Q: The target is ThiamineS protein from Pseudomonadota, and the binder is a nanobody, with each chain numbered sequentially from its first residue shown.

Target sequence: MPRLTIAPNLRRHVDCPPLQLDGGTVGEVLRAAWQHSPRLQGYVLDEQGAVRQHVMVFVNGQRIHDRLGLSDAVAPADEVQIFQALTGG

Starting nanobody, the first template: QVQLVESGGGLVQAGGSLRLSCAASGIVDSIFNMGWYRQAPGKERELVAGIIIIPGFPYYADSVKGRFTISRDNAKNTVYLQMNSLKPEDTAVYYCAAETWTDEDVRYWGQGTQVTVSS

Predicted complex (target, then binder):
């Protein structure tokens, strides 16, 4: 099962421990994550359903290509990571 | 705790280059995000560039894309900012910043290094 991890600067807003989730695409894995931590969706996706500009999603260290459709493939041994860029000042 | 020390600032003519360094010390194994901010007189501090340490992914403000490059040396716990094609509007105090896995509410800052670009 793919593993999902969330960087600390997102976890301070939403309690989301490392999870093992079903899914063959980024979208499927993230939809399973929303069931566990519903508030996480708003911090990761905008109102159009795309990954927010300051949020980065990786599959095994590779940034995803499809930020709107979330169609990037995820294998059962893969790690999905969500980070937030430095912001503010 | 993490300490950050910047170096490499100075005076340079427009079109020139500078390379800034930020050496991290202390409990550095937990750093996941490092980067550079700048603050010009009378302006708010703004992000310039950052890097997610693992997997080593750089990101940039639009105003510096194509001109600035952020990189790191894992062995020295040092992050660099190569600044090319400098413009007078790049004049600012440049600050190094870092965030760690272990100190979720804390962003660490260096003391800053002055970059002055003359026309």
């Amino acid at each position: 099962m793919p593993r999902l991890t969330i960087a600390p600067n997102l976890r301070r807003h939403v309690d989301c421990p490392p999870l093992q989730l079903d899914g063959g695409t980024v979208g499927e894995v993230l939809r399973a994550a929303w069931q566990h931590s519903p508030r996480l969706q708003g911090y990761v996706l905008d109102e159009q359903g795309a990954v927010r500009q300051h949020v980065m999603v990786f599959v095994n260290g590779q940034r995803i290509h499809d930020r709107l459709g979330l169609s990037d493939a995820v294998a059962p041994a893969d790690e999905v990571q969500i980070f937030q860029a430095l912001t503010g000042g | 705790q993490v300490q950050l020390v910047e170096s490499g600032g100075g005076l340079v003519q427009a079109g020139g280059s500078l390379r800034l360094s930020c050496a991290a010390s202390g409990i550095v194994d937990s750093i996941f995000n490092m980067g550079w901010y700048r603050q010009a007189p009378g302006k708010e501090r703004e992000l310039v560039a950052g890097i997610i340490i693992i997997p080593g992914f750089p990101y940039y403000a639009d105003s510096v894309k194509g001109r600035f490059t952020i990189s790191r040396d894992n062995a020295k716990n040092t992050v660099y900012l190569q600044m090319n094609s400098l413009k007078p509007e790049d004049t600012a105090v440049y600050y190094c910043a870092a965030e760690t896995w272990t100190d979720e509410d804390v962003r660490y800052w260096g003391q800053g290094t002055q970059v002055t670009v003359s026309s």

A: Everything said here about structure and binding is computed by a structure prediction model; no experiment has checked it.

Q: Take T100S first. What does the nanobody's Thr100 do before the change?

A: Thr100 sits in CDR3 and makes only marginal contact with the target's Pro8. The T100S mutant is predicted to bind about as well as the template, so the template stays. Ser100 has the same faint contact with Pro8. Both side chains are small and polar, and neither seems to contribute much here.

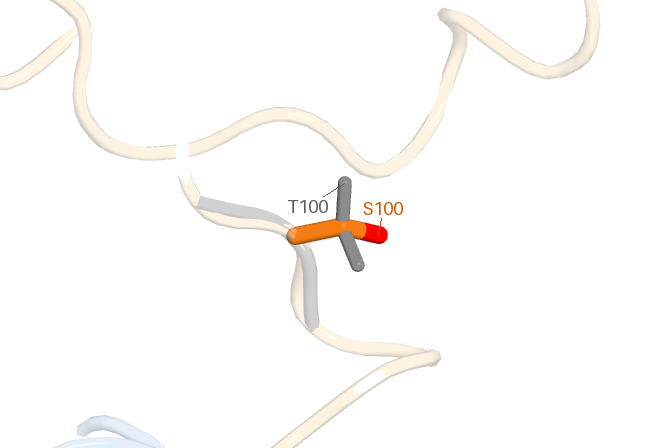
The T100S mutation in close-up, with the old side chain in gray and the new one in orange; no target residue, which would be blue, is close enough to be drawn. Here and below, any dashes link polar atoms that lie close in one sampled model; only those that persist from model to model count as bonds in the text.

Q: Next is P55F, in CDR2. What is Pro55 touching?

A: Pro55 lies against the target's Phe58 and Gly61. The predicted effect of the mutation is positive, and P55F becomes the new template. Phe55 keeps both contacts and adds Gln81 and Phe83. A likely reason is that a large aromatic ring covers more of this greasy surface than a compact proline can.

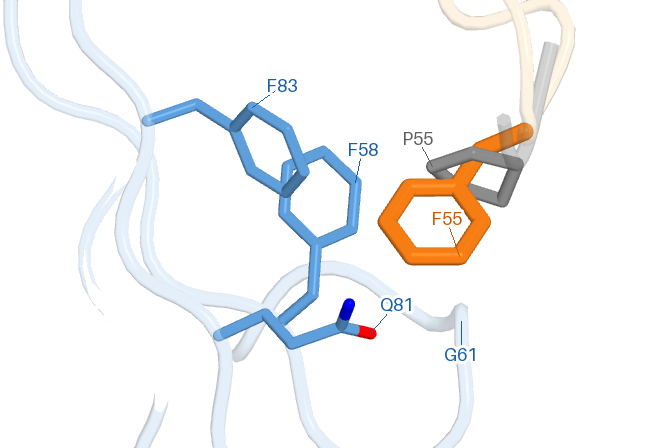
The P55F mutation beside the target's Phe58, Gly61, Gln81 and Phe83.

Q: With Phe55 in place, what about F57H, two residues along the same loop?

A: Phe57 rests on the target's Met56, Phe58 and Arg63. Swapping it for histidine is predicted to leave binding roughly unchanged, and the template is kept. His57 gives up Met56 but stays against Phe58 and Arg63, and it gains a hydrogen bond to Arg63. The new polar contact may offset the lost greasy one.

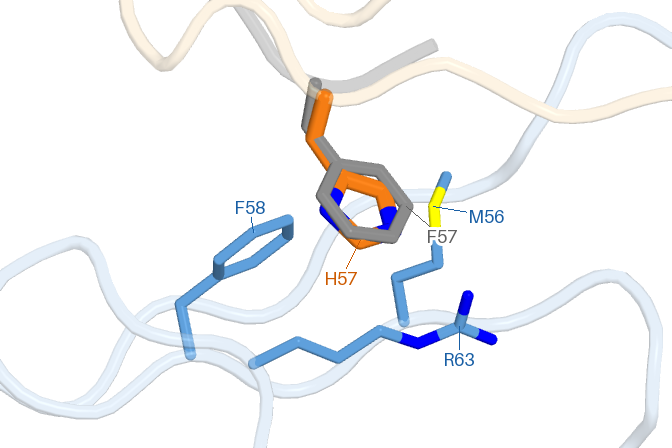
The F57H mutation with the target's Met56, Phe58 and Arg63.

Q: Now a charged residue: E104I in CDR3. What is lost if Glu104 goes?

A: Glu104 packs against the target's Pro8 and forms a salt bridge with its Arg11. Even so, the mutant is predicted to be level with the template, which does not change. Ile104 still covers Pro8 but has no charge to pair with Arg11. Perhaps its greasy contact with Pro8 makes up for the missing salt bridge; at any rate, that bridge does not look essential.

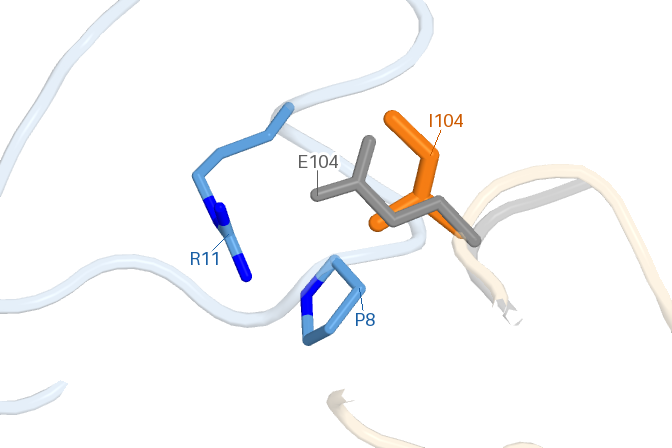
The E104I mutation with the target's Pro8 and Arg11.

Q: Back to CDR2, then, with I52F. Where does Ile52 sit?

A: It sits against the target's Met56 and Phe83. The I52F mutant is predicted to bind more weakly, so the template stands. That happens although Phe52 touches more of the target: Met56, Phe58, Phe83, Gln84 and Ala85. The contact list does not explain the loss; one possibility is that the bulkier ring fits poorly in a space that suits isoleucine.

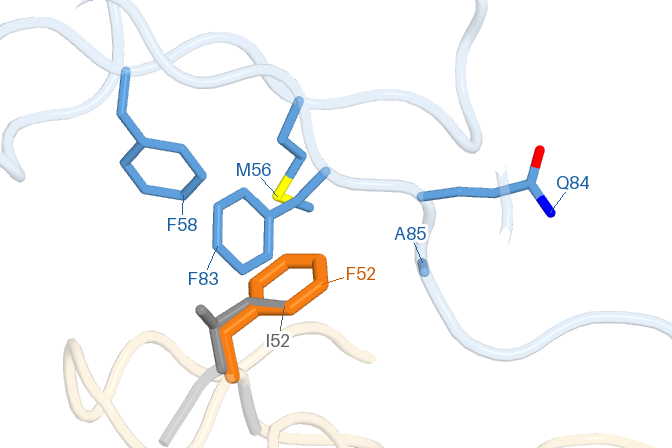
The I52F mutation with the target's Met56, Phe58, Phe83, Gln84 and Ala85.

Q: Here is a double mutant, D29S with F55N. What do the two old residues contribute?

A: Asp29, in CDR1, has no lasting contact with the target. Phe55 covers Phe58, Gly61, Gln81 and Phe83. Together the mutations are predicted to diminish binding, and the template is retained. Ser29 also touches nothing steadily, while Asn55 only grazes Phe58 and Phe83. Elsewhere, the nanobody's Trp101 loses its contact with Phe83, and Glu104 loses its salt bridge with Arg11. The small polar side chain at 55 probably covers the greasy surface poorly, but this mutant cannot separate the two changes.

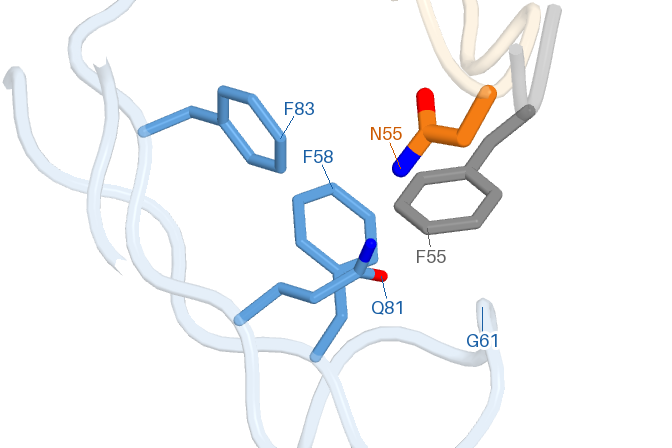
The F55N mutation with the target's Phe58, Gly61, Gln81 and Phe83.

Q: Another pair: I52V and W101L. What is at stake?

A: Ile52 packs on the target's Met56 and Phe83, and Trp101, in CDR3, packs on Ala7, Pro8 and Phe83. This mutant is predicted to bind more weakly than the template, which is not replaced. Val52 keeps both of its predecessor's contacts, whereas Leu101 holds on to Pro8 alone. The smaller, non-aromatic leucine may leave a gap where tryptophan was, though the pair does not show how much each mutation costs.

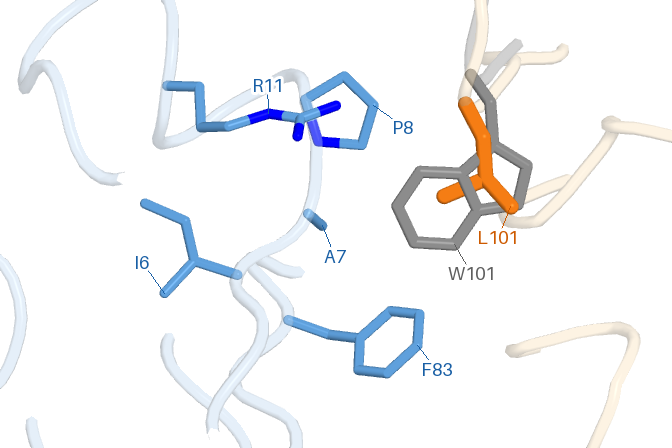
The W101L mutation with the target's Ile6, Ala7, Pro8, Arg11 and Phe83.

Q: Position 100 again, this time with a much larger residue: T100Y. Does the extra size find anything to hold?

A: Thr100 has only its slight contact with the target's Pro8 to lose. The predicted effect is negative, and the template remains as it was. Tyr100 reaches no more than Pro8 either, and just as faintly. Meanwhile the neighboring Glu104 loses both its packing on Pro8 and its salt bridge with Arg11. The bulky ring may be crowding this part of CDR3; the small serine tried here earlier did no such harm.

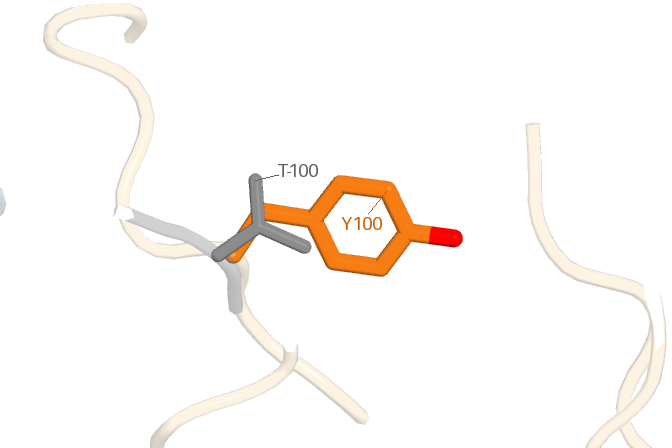
The T100Y mutation, with no target residue close enough to be drawn.

Q: What about D105N, which removes a negative charge near the target's Arg12?

A: In the template Asp105, in CDR3, has only a light contact with Arg12. Binding is predicted to hold steady, and the template carries on. Asn105 has the same light contact. It is similar in size to aspartate, and the charge seems to matter little when the contact is this loose.

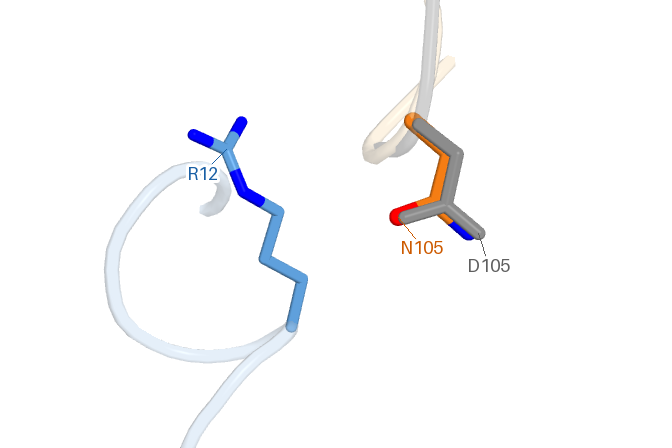
The D105N mutation beside the target's Arg12.

Q: F55S puts a small side chain at position 55, with no second mutation. How does it compare?

A: Phe55 has its four contacts, Phe58, Gly61, Gln81 and Phe83, at risk. The mutant is predicted to bind more weakly, and the template keeps Phe55. Ser55 retains only Phe58, although the nanobody's Ile52 now reaches Phe58 too. Since this is a single mutation, the loss can be assigned to position 55: serine is probably too small and too polar to replace the ring.

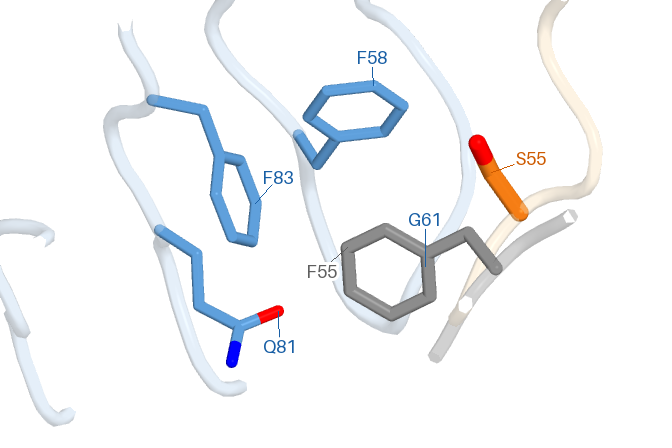
The F55S mutation with the target's Phe58, Gly61, Gln81 and Phe83.

Q: Now G35R together with D105L. What do those positions do in the template?

A: Very little directly. Gly35, in CDR1, just reaches the target's Leu86, and Asp105 just reaches Arg12. Yet the double mutant is predicted to bind far more weakly, and the template is unchanged. The nanobody is modelled in a different pose, with Arg35 near Gly61 and Gln62 and Leu105 near Met56 and Arg63, all loosely. A long, charged side chain in place of glycine could well disturb the original fit, but the two mutations were not tested apart.

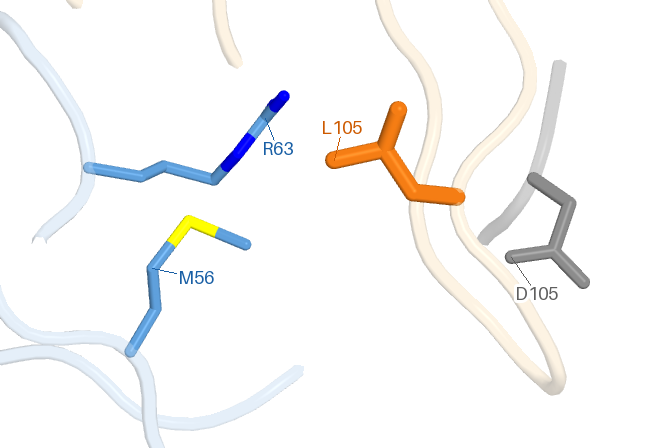
The D105L mutation with the target's Met56 and Arg63, the old binder laid onto the new pose.

Q: F55Y with R107Y keeps an aromatic ring at 55. What do the old residues hold?

A: Phe55 has its four usual contacts. Arg107, in CDR3, packs on the target's Leu86 and hydrogen-bonds to the backbone of Thr87. The pair is predicted to diminish binding, so neither mutation is kept. On paper the new residues do well: Tyr55 keeps all four contacts and adds a hydrogen bond to Gln81, and Tyr107 packs on Leu86 and Gly89 and hydrogen-bonds to Thr87 and its backbone. However, the nanobody's Tyr37 and Arg45 both lose their packing on Gly89. Tyr107 may be displacing them, though the two mutations remain unseparated.

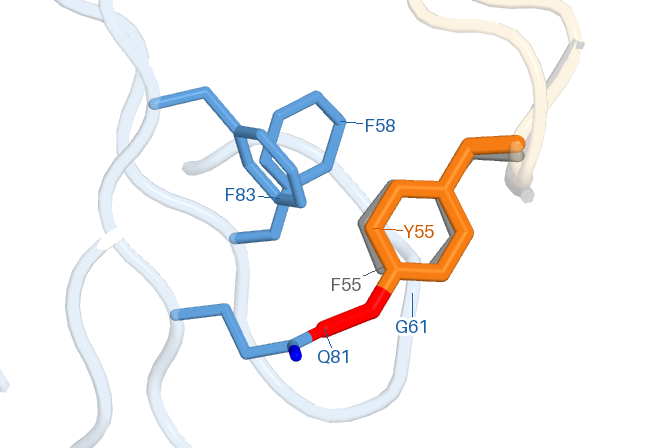
The F55Y mutation with the target's Phe58, Gly61, Gln81 and Phe83.

Q: I52S with F57W changes two CDR2 residues at once. What are they touching?

A: Ile52 packs on the target's Met56 and Phe83; Phe57 packs on Met56, Phe58 and Arg63. The predicted effect is strongly negative, and the template stays. The model does not place this mutant reliably, so its new contacts cannot be read. Putting a small polar serine among greasy neighbors is a plausible cause, but the larger tryptophan could share the blame.

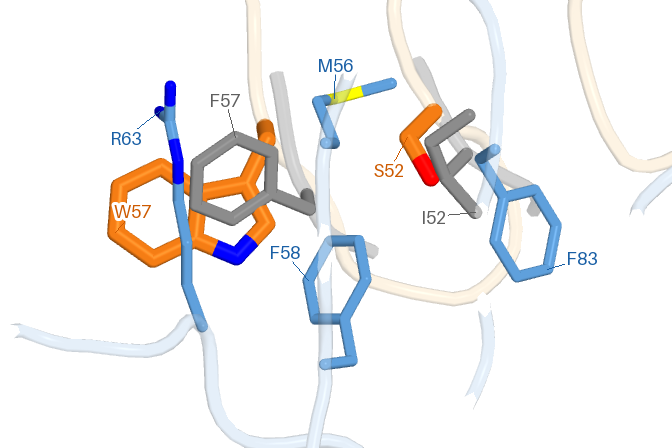
The I52S and F57W mutations with the target's Met56, Phe58, Arg63 and Phe83.

Q: F57H returns, now alongside I54Q. What does Ile54 do?

A: Ile54, also in CDR2, packs on the target's Phe83, while Phe57 has its contacts with Met56, Phe58 and Arg63. This double mutant is predicted to bind more tightly, and it becomes the template. Gln54 only brushes Gln81 and Phe83, and His57 keeps Phe58 and Arg63 but not Met56. These contacts do not account for the gain. F57H alone made no clear difference in the same template, so I54Q seems to matter, either by itself or in combination; it was not tested alone.

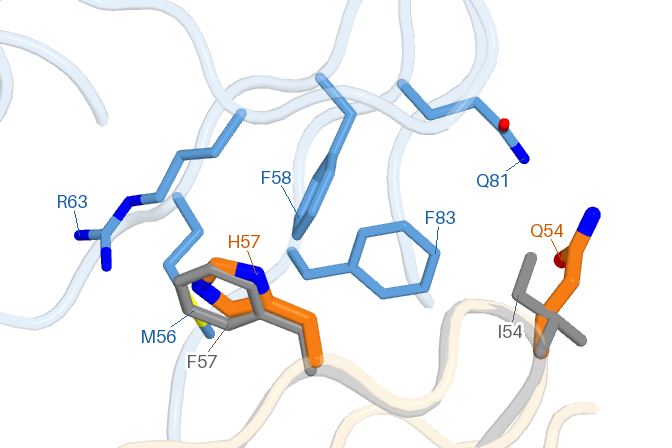
The I54Q and F57H mutations with the target's Met56, Phe58, Arg63, Gln81 and Phe83.

Q: On that new template, F32Y adds a hydroxyl group in CDR1. What surrounds Phe32?

A: The target's Ala7, Pro8, Asn9 and Phe83. The mutation is predicted to boost binding, and Tyr32 joins the template. It still packs on Ala7, Pro8 and Phe83, and it now hydrogen-bonds to the backbone of Asn9. Arg107 loses its packing on Leu86, evidently at no net cost. Tyrosine probably helps by keeping the aromatic ring while adding a polar group.

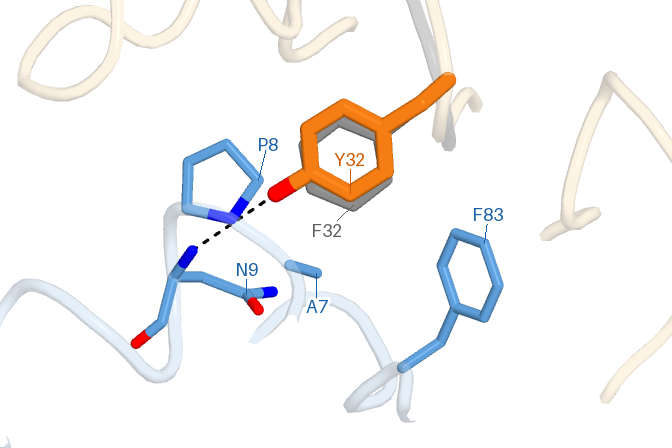
The F32Y mutation with the target's Ala7, Pro8, Asn9 and Phe83.

Q: Y59F does the reverse, removing a hydroxyl in CDR2. What does Tyr59 use it for?

A: Tyr59 packs on the target's Met56 and Ala85 and hydrogen-bonds to the backbone of Leu86. Without the hydroxyl, the mutant is predicted to bind far more weakly, and the template keeps Tyr59. Phe59 packs on Met56, Ala85 and Leu86, and His57 gains contact with Met56, but the hydrogen bond is gone. Its loss is the likeliest reason, since the ring itself is still well packed.

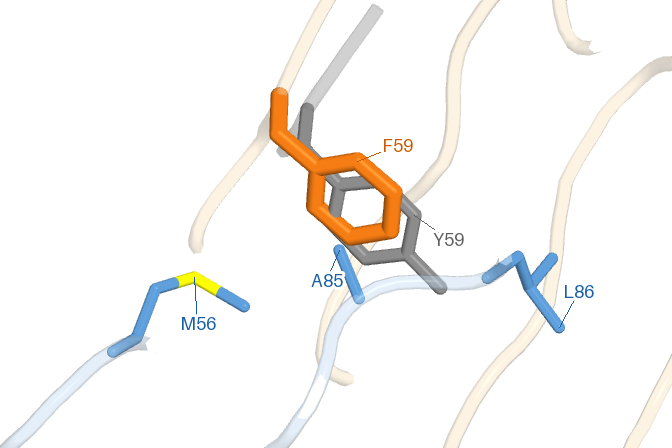
The Y59F mutation with the target's Met56, Ala85 and Leu86.

Q: Which design comes out on top, and how does it differ from the start?

A: The best is the template carrying P55F, I54Q, F57H and F32Y. It is predicted to bind far more tightly than the starting nanobody, and the model is confident of its interface.

Final sequence: QVQLVESGGGLVQAGGSLRLSCAASGIVDSIYNMGWYRQAPGKERELVAGIIIQFGHPYYADSVKGRFTISRDNAKNTVYLQMNSLKPEDTAVYYCAAETWTDEDVRYWGQGTQVTVSS

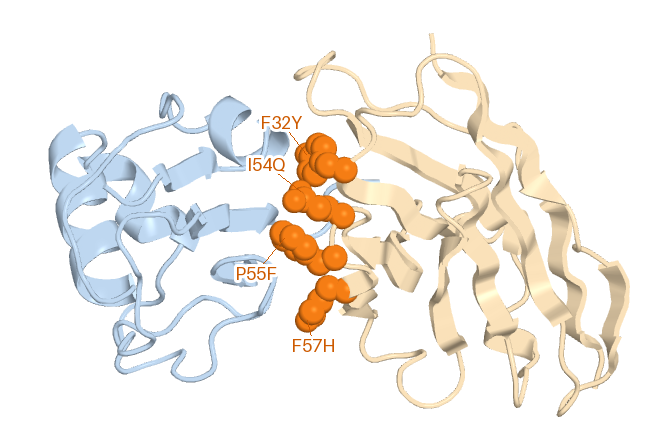
The whole final complex, with the target in pale blue, the nanobody in pale orange, and the side chains that differ from the start as orange spheres.

Q: So what does this target want from a binder?

A: The predictions favor greasy and aromatic side chains over the surface formed by the target's Met56, Phe58 and Phe83, with hydrogen bonds to the backbone around it. Position 55 wants a large aromatic: phenylalanine beats proline and serine, while tyrosine is unresolved because it came with R107Y. Position 52 favors isoleucine; phenylalanine is worse, and valine and serine appeared only in weaker double mutants. Positions 32 and 59 both favor tyrosine, whose ring packs while its side chain hydrogen-bonds to the backbone of Asn9 or Leu86.

Histidine is tolerated at 57 and does well beside Gln54, though the reason for that gain is open. Trp101 is worth keeping, with some doubt, since leucine was tried only together with I52V. The same caution applies to Arg107 and to Gly35, whose replacements also came in pairs.

Other positions are more forgiving. Position 100 accepts a small residue but not tyrosine, position 105 accepts aspartate or asparagine, and position 104 accepts glutamate or isoleucine. The things to avoid are small polar residues at 55, extra bulk at 52 or 100, and the loss of the hydroxyl at 59. A longer contact list is not enough either: I52F touches more of the target and is still predicted to bind more weakly.